# Substitutions in a nanobody against ribosomal protein bS6

The target was the small ribosomal subunit protein bS6 from Verrucomicrobiota, and the binder was a 112-residue nanobody. All structures and binding outcomes here were computed from modelled complexes, and none was measured.

Target sequence: MKRKYEGLIVLDTRGKEDTVDTIVSKIGRDMELEGARLEQIDHLGKRKFPYGSKKLTEGYFVNYIIEADTASLKMVEAKLRLSNEVHQQNFFRLEA

Starting design: EVQLVESGGGLVQAGGSLRLSCVASGIDISGALLAWYRQPPGNERDWVATIIIRKTDYADSVKGRFTVSRDNAKNTLYLQMNSLEPEDTATYYCWDEDNDIWGQGTLVTVSS

Predicted starting complex, target first:
Amino acid sequence: MKRKYEGLIVLDTRGKEDTVDTIVSKIGRDMELEGARLEQIDHLGKRKFPYGSKKLTEGYFVNYIIEADTASLKMVEAKLRLSNEVHQQNFFRLEA
Amino acid sequence: EVQLVESGGGLVQAGGSLRLSCVASGIDISGALLAWYRQPPGNERDWVATIIIRKTDYADSVKGRFTVSRDNAKNTLYLQMNSLEPEDTATYYCWDEDNDIWGQGTLVTVSS
């Protein structure tokens, strides 16, 4: 059964030759190849965020809305764990 | 322009609970990176919690006791504080990362 998911992805684009748009598109294609249906991409931009300490960390935030079954979502997560550009991934199931 | 107004602070006994509110105006908070900070008396401002979209993060000292959330319809950020300790005594501020805007703060005093 396919469900909708909201994936908040934090990119580390420092020192990469590819543009942010190229990286975002590649990640979208990777999701589709693993069986997810890509519905929406929202660029949230560079943001400085606190974590674990008083120091701020910077990353490029992108929000993906996808439709996937459980197996496809697990494959997407596995694929993104291997990506040098992905610093964090956070998927949340949407109720509608 | 963008304004953040905290409320809900007060005096509470140790072990008690309190919910802080931060009402935003001039900005739609649904996609914003928002945070709570606190400044204990005589100390520096310390990070407490962050929320963006559905992702939440917490300082180790408050994990399991505090919950950050937001109500997009009311354009309001919340901090639910449970199992309060005297060490939680501080002025609490909300922060909007994009605009680098702080609220005025709301004082929480936890008595033993």

Residues are numbered sequentially along each chain, without an antibody numbering scheme.

The starting design lay against the target's β-strands. From the binder's CDR2, Ile52, Ile53 and Lys55 covered a surface including target Leu8, Leu44 and Phe61, while Arg54 formed a salt bridge with target Glu6. Binder Leu33, Trp47, Thr50 and Glu97 met the target stretch from Arg47 to Pro50. Each design below was made from the best so far, called the parent, and compared with it.

1. R54K/D98F replaced binder Arg54, which paired with target Glu6 and lay against Phe92, and CDR3 Asp98, which grazed target Arg47. Predicted affinity decreased sharply. No reliable binding arrangement emerged. Lysine kept the charge but may have needed arginine's reach and flat guanidinium group, while phenylalanine removed a negative charge near Arg47. Either could have been responsible.

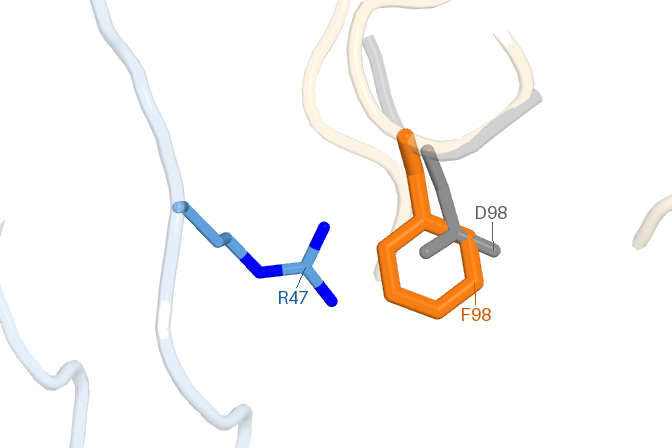
D98F near target Arg47, laid onto the parent's pose, with the old side chain gray, the new one orange and target residues blue. Throughout, dashed lines are the polar contacts of just the one model drawn; the text counts only contacts that most of the models share.

2. In I53L/K55R/D98E, the outgoing Ile53 had touched target Glu6, Leu8 and Leu44, Lys55 had touched target Leu8 and Asn90, and Asp98 had only brushed target Arg47. The combination was predicted to be beneficial and became the parent. Binder Leu53 contacted Glu6, Leu44 and Asn63, Arg55 stayed on Leu8 and hydrogen-bonded to Gln88, and Glu98 formed a salt bridge with Arg47. Longer side chains at 55 and 98 plausibly brought polar partners within reach, though the credit could not be divided.

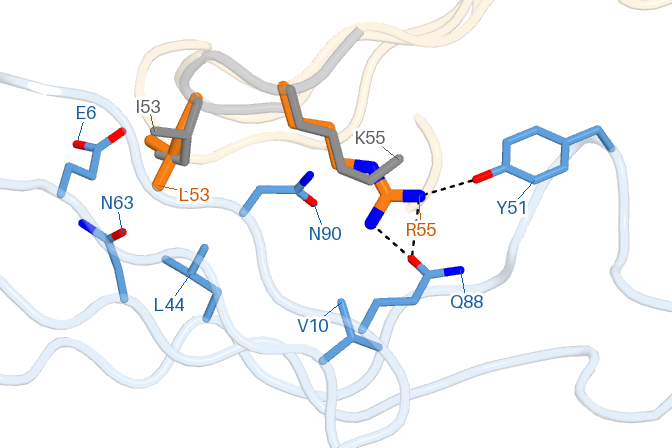
K55R and I53L with target Glu6, Leu44, Asn63, Gln88 and Asn90.

3. R55G/D100N removed the binder side chain spanning target Leu8 and Gln88 and altered CDR3 Asp100, which had no consistent contact. The predicted effect was strongly negative. Gly55 hardly reached Leu8 or Asn90, and Asn100 remained uninvolved. The binder shifted, losing Leu53's contact with target Glu6 and Glu98's salt bridge, which suggested that Arg55 helped to position the whole interface.

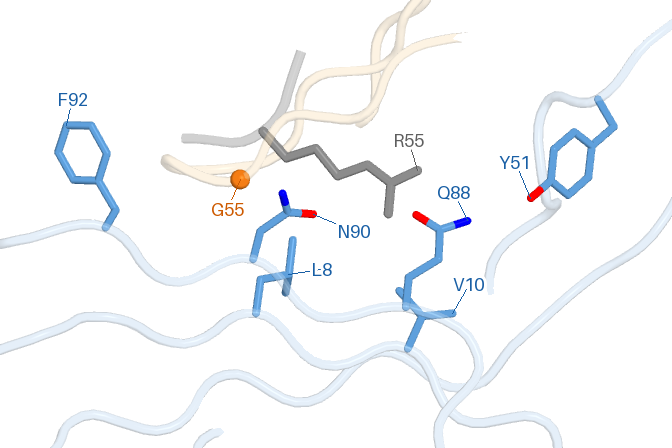
R55G with target Leu8, Gln88 and Asn90.

4. T50N/L53I/E98D changed Thr50, which rested on target Pro50, and restored the starting residues in place of Leu53 (against target Glu6, Leu44 and Asn63) and Glu98 (paired with target Arg47). This was predicted to be very harmful. Binder Asn50 added contact with target Phe49 and a hydrogen bond to the Pro50 backbone, and Asp98 kept the salt bridge. However, Ile53 lost Asn63, and binder Ile52 and Arg54 lost some packing. A looser CDR2 may have outweighed the gains.

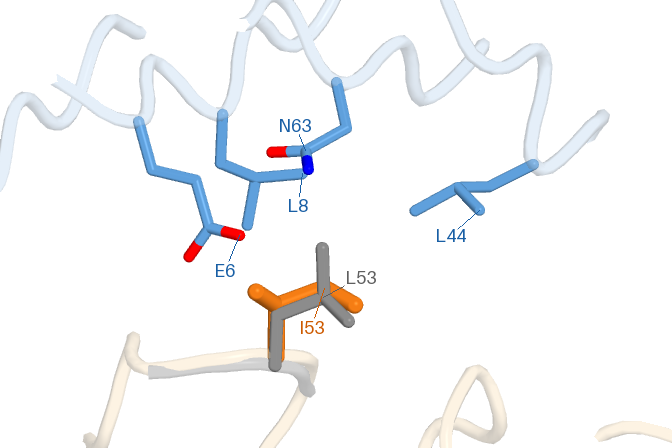
L53I with target Glu6, Leu8, Leu44 and Asn63.

5. L33Q/R54Y/E97D involved CDR1 Leu33, beside target Arg47; Arg54, on target Glu6, Phe92 and Leu94; and CDR3 Glu97, which bound target Arg47 and the backbone of Lys48. Predicted affinity fell steeply, and the binder could not be placed with confidence. A hydrophobic contact and the charge pairing at both ends of the interface had probably been disturbed at once.

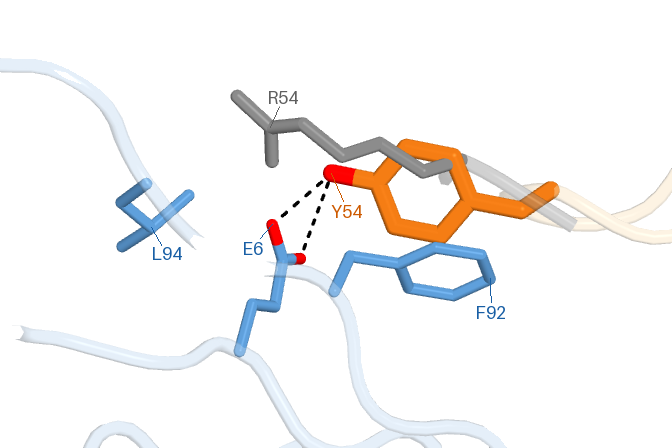
R54Y with target Glu6, Phe92 and Leu94.

6. I52L/E97D reshaped Ile52, which touched target Leu44 and Phe61, and shortened Glu97, the partner of target Arg47 and Lys48. The pair was predicted to be deleterious. Binder Leu52 additionally reached target Leu8 and Phe49, and Thr50 gained a backbone hydrogen bond. Asp97 kept its salt bridge but lost the bond to Lys48, and Glu98 lost its own salt bridge. Aspartate may have been too short to support this polar network.

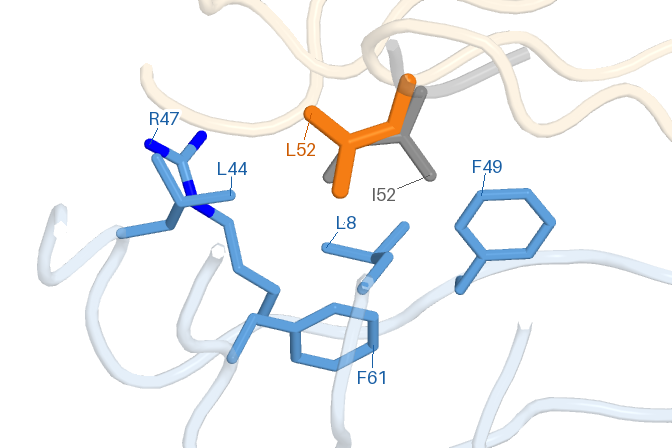
I52L with target Leu8, Leu44, Phe49 and Phe61.

7. G31M/L53R/R54Y altered CDR1 Gly31, at the fringe of target Arg47, along with Leu53 and Arg54, which flanked target Glu6. Predicted affinity decreased. Binder Met31 only skimmed target Leu44 and Arg47. Tyr54 retained the contacts with target Phe92 and Leu94, and Arg53 took over the Glu6 salt bridge but gave up Leu44 and Asn63. Moving the charge along CDR2 apparently came at the cost of useful packing, despite new binder contacts with target Phe49.

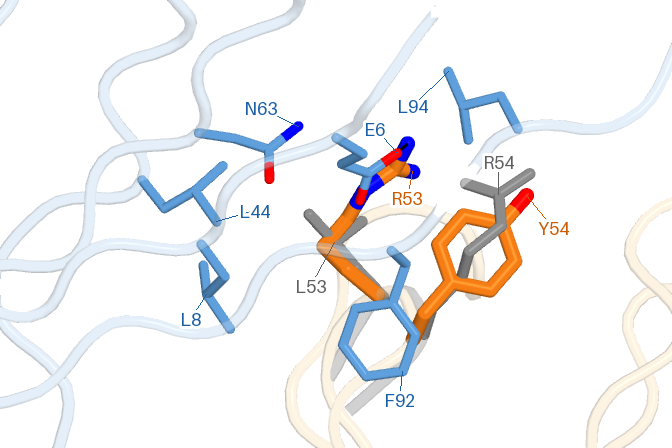
L53R and R54Y with target Glu6, Leu44, Asn63, Phe92 and Leu94.

8. L33S/R55K replaced Leu33, which lay against target Arg47, and Arg55, which met target Leu8 and Gln88. The predicted effect was large and negative, with no dependable model of the complex. Because the starting design had docked with Lys55, suspicion fell more on the small, polar Ser33, although losing the bond to Gln88 may have contributed.

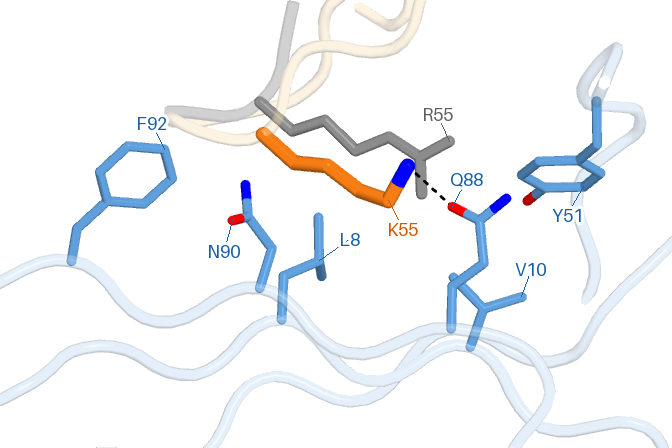
R55K with target Leu8, Gln88 and Asn90.

9. S30D/D57E changed a CDR1 and a CDR2 residue, neither of which had lasting contact with the target. The substitutions were predicted to be helpful, and both were carried forward. Binder Asp30 still made no steady contact, but Glu57 lay against target Phe49 and Tyr51. Binder Leu33 and Thr50 also engaged Phe49, and Thr50 hydrogen-bonded to the backbone of target Pro50. Glutamate's extra methylene probably helped it reach the rings, though an indirect role for Asp30 remained possible.

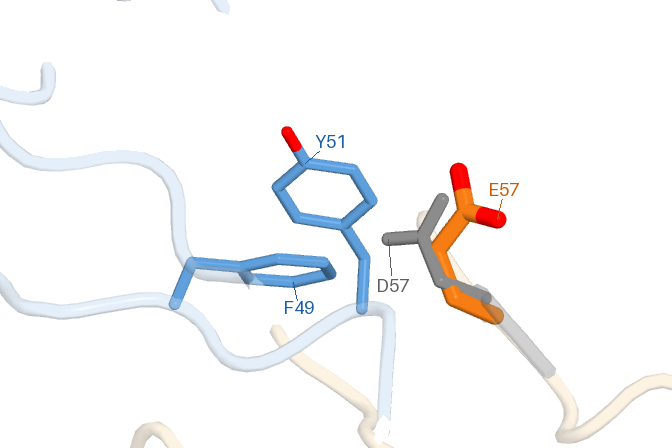
D57E with target Phe49 and Tyr51.

10. R54K/R55Q exchanged both CDR2 arginines. Arg54 paired with target Glu6, while Arg55 now touched target Leu8, Phe49 and Phe92 and hydrogen-bonded to Gln88 and Asn90. Predicted affinity dropped greatly, and the binder's position became uncertain. Lysine and glutamine each kept part of arginine's chemistry, but presumably could not reproduce its combination of length, flat surface and hydrogen-bond donors.

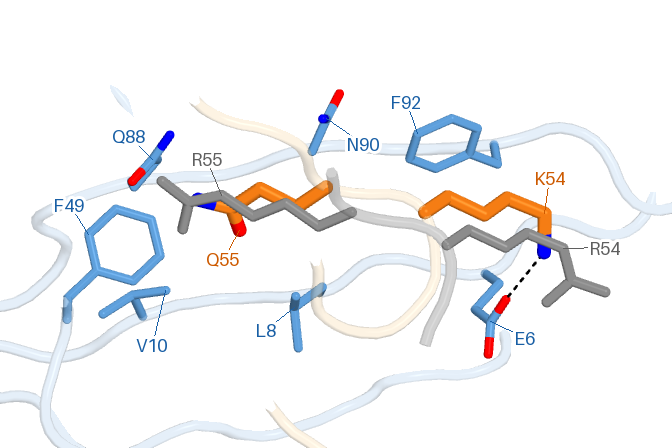
R55Q and R54K with target Glu6, Leu8, Gln88, Asn90 and Phe92.

11. L33R/E57F/E97Y replaced Leu33 and Glu57, both on target Phe49, and Glu97, which held target Arg47 and Lys48. The set was predicted to be highly deleterious. No credible complex resulted. Adding a positive charge and removing acids near this basic stretch was a likely cause, as was crowding by larger side chains.

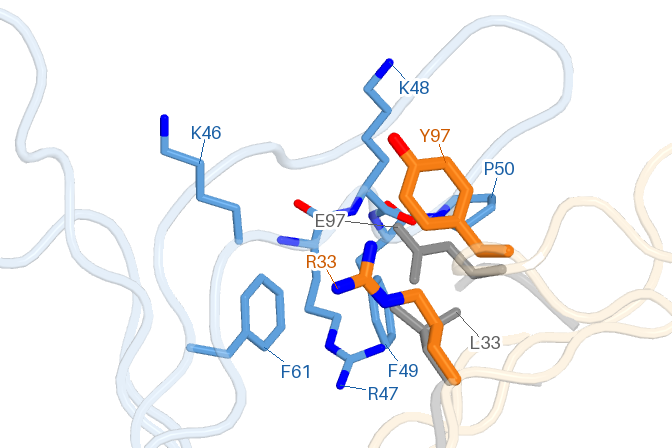
E97Y and L33R, laid onto the parent's pose, with target Arg47, Lys48 and Phe49.

12. R55D/E98Y reversed the charge of Arg55, which lay among target Leu8, Gln88, Asn90 and Phe92, and replaced Glu98, salt-bridged to target Arg47. A large decrease in affinity was predicted, and the modelling settled on no trustworthy arrangement. A short acid seemed ill suited to the partly hydrophobic pocket, and tyrosine could not form the salt bridge.

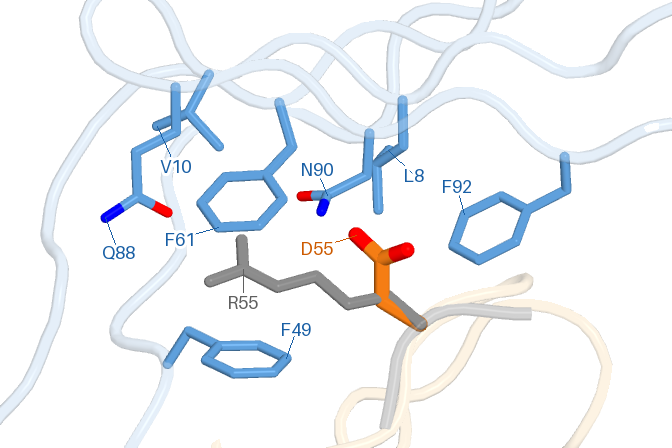
R55D, laid onto the parent's pose, with target Leu8, Gln88, Asn90 and Phe92.

13. G31Y/R54S enlarged Gly31, marginally in contact with target Arg47, and shrank Arg54, which met target Glu6, Phe92 and Leu94. The predicted effect was severely negative. The binder had no well-defined placement. Serine offered neither the charge nor the surface of arginine, which could explain the result, but Tyr31 was not tested separately.

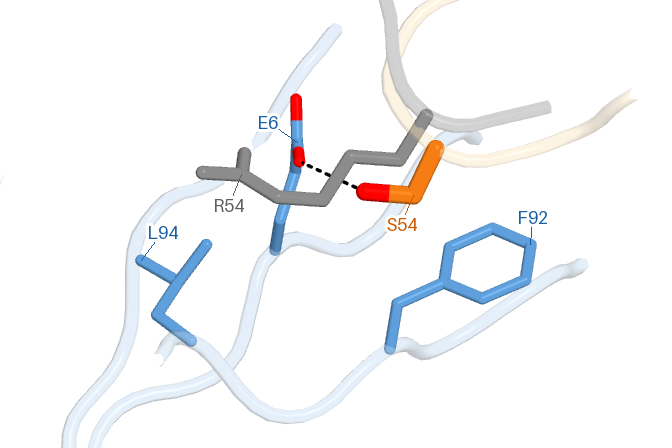
R54S with target Glu6, Phe92 and Leu94.

14. T50D/I52A/R55E ran along CDR2, where Thr50 held target Phe49 and Pro50, Ile52 covered target Leu44, Phe49 and Phe61, and Arg55 reached from target Leu8 to Gln88. These substitutions were predicted to be very harmful, leaving no convincing complex. They likely stripped hydrophobic cover from the centre of the site while placing acids against nonpolar residues.

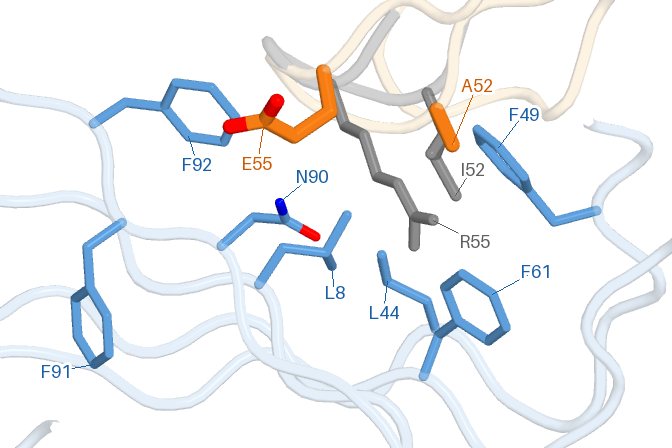
R55E and I52A, laid onto the parent's pose, with target Leu8, Leu44, Phe49 and Phe61.

15. R55L/E57L/E98D replaced the binder's partners for target Gln88 and Asn90 (Arg55), Phe49 and Tyr51 (Glu57), and Arg47 (Glu98). Predicted affinity decreased substantially. Binder Leu55 still touched Leu8, Asn90 and Phe92 but made no hydrogen bonds, Leu57 lost Tyr51, and Asp98 scarcely reached Arg47. Binder Thr50 also came away from the target. Hydrophobic contact alone seemed a poor replacement for long polar side chains.

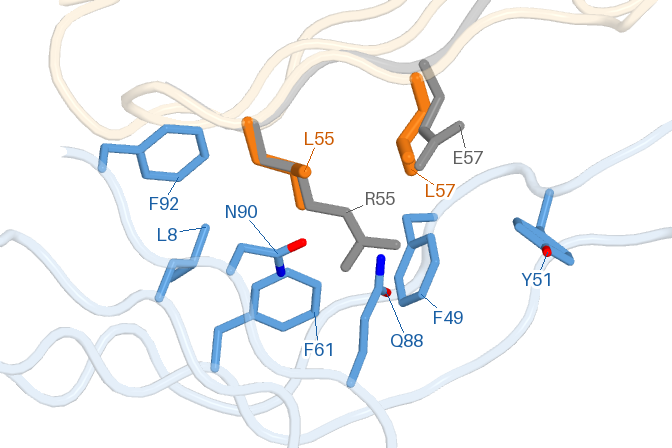
R55L and E57L with target Leu8, Phe49, Tyr51, Gln88 and Asn90.

16. L33V/L53Y/E57W trimmed Leu33, on target Phe49, and put rings in place of Leu53 (on target Glu6, Leu44 and Asn63) and Glu57 (on target Phe49 and Tyr51). The design was predicted to be strongly deleterious. It could not be docked reliably. The rings may have been too bulky or valine too short, but no contacts were available to decide.

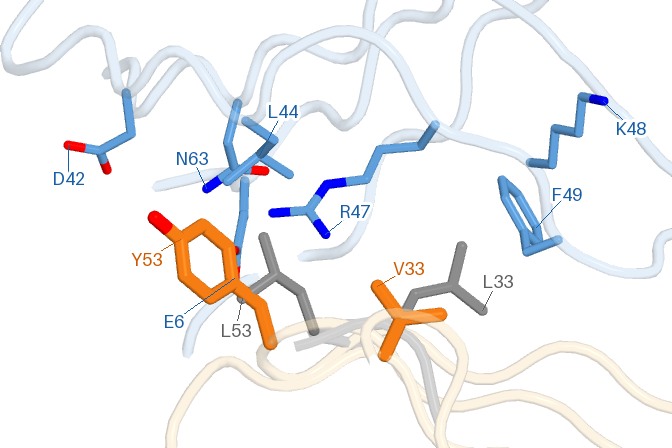
L53Y and L33V with target Glu6, Leu44, Phe49 and Asn63.

17. I29V/G31K changed two CDR1 residues: Ile29, which had no stable target contact, and Gly31, which lightly touched target Arg47. Predicted affinity increased, and both were kept. Binder Val29 stayed out of contact, whereas Lys31 formed a salt bridge with target Asp42 and lay against Leu44. Binder Leu33 regained contact with Arg47. Lysine's nonpolar stem and charged tip appeared to suit this edge of the site, though Val29 may also have adjusted the loop.

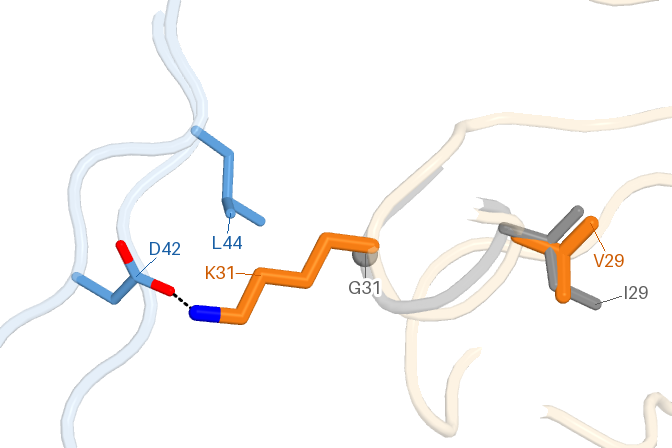
G31K and I29V with target Asp42 and Leu44.

Design 17 was the best overall, with a confidently modelled interface and much higher predicted affinity than the starting design. It carried I29V/S30D/G31K/I53L/K55R/D57E/D98E.

Final design: EVQLVESGGGLVQAGGSLRLSCVASGIDVDKALLAWYRQPPGNERDWVATIILRRTEYADSVKGRFTVSRDNAKNTLYLQMNSLEPEDTATYYCWDEENDIWGQGTLVTVSS

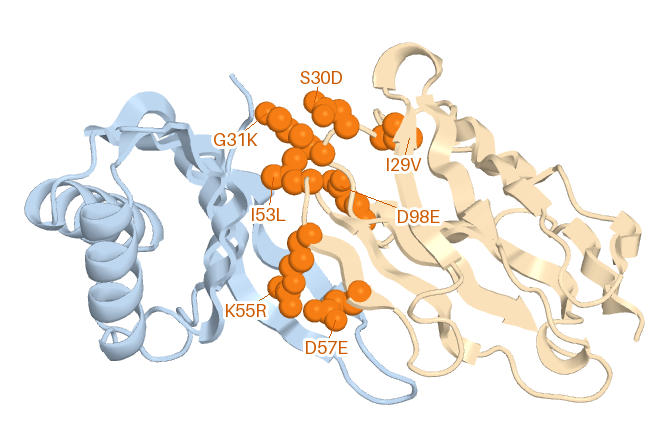
The whole final complex, with the target pale blue, the binder pale orange and side chains that differ from the start as orange spheres.

Because substitutions always came in groups, preferences at single positions remain inferences. At the centre, the predictions favor medium-sized aliphatic side chains at binder positions 33, 52 and 53, covering target Leu44, Phe49 and Phe61. Binder Thr50, Trp47 and Trp95 surround target Pro50, and Glu57 reaches Phe49 and Tyr51.

Around this core, the predictions favor long side chains that both pack and make polar bonds. Binder Arg54 meets target Glu6 and Phe92, Arg55 meets Leu8 and Gln88, and Lys31 meets Asp42 and Leu44. Binder Glu97 and Glu98 pair with target Arg47, with Glu97 also holding the Lys48 backbone.

The predictions argue against replacing either CDR2 arginine, shortening the CDR3 glutamates, putting small or polar residues at 33, or adding aromatic bulk at 53 or 57. New contacts tended to accompany higher predicted affinity when the existing salt bridges and central packing were preserved.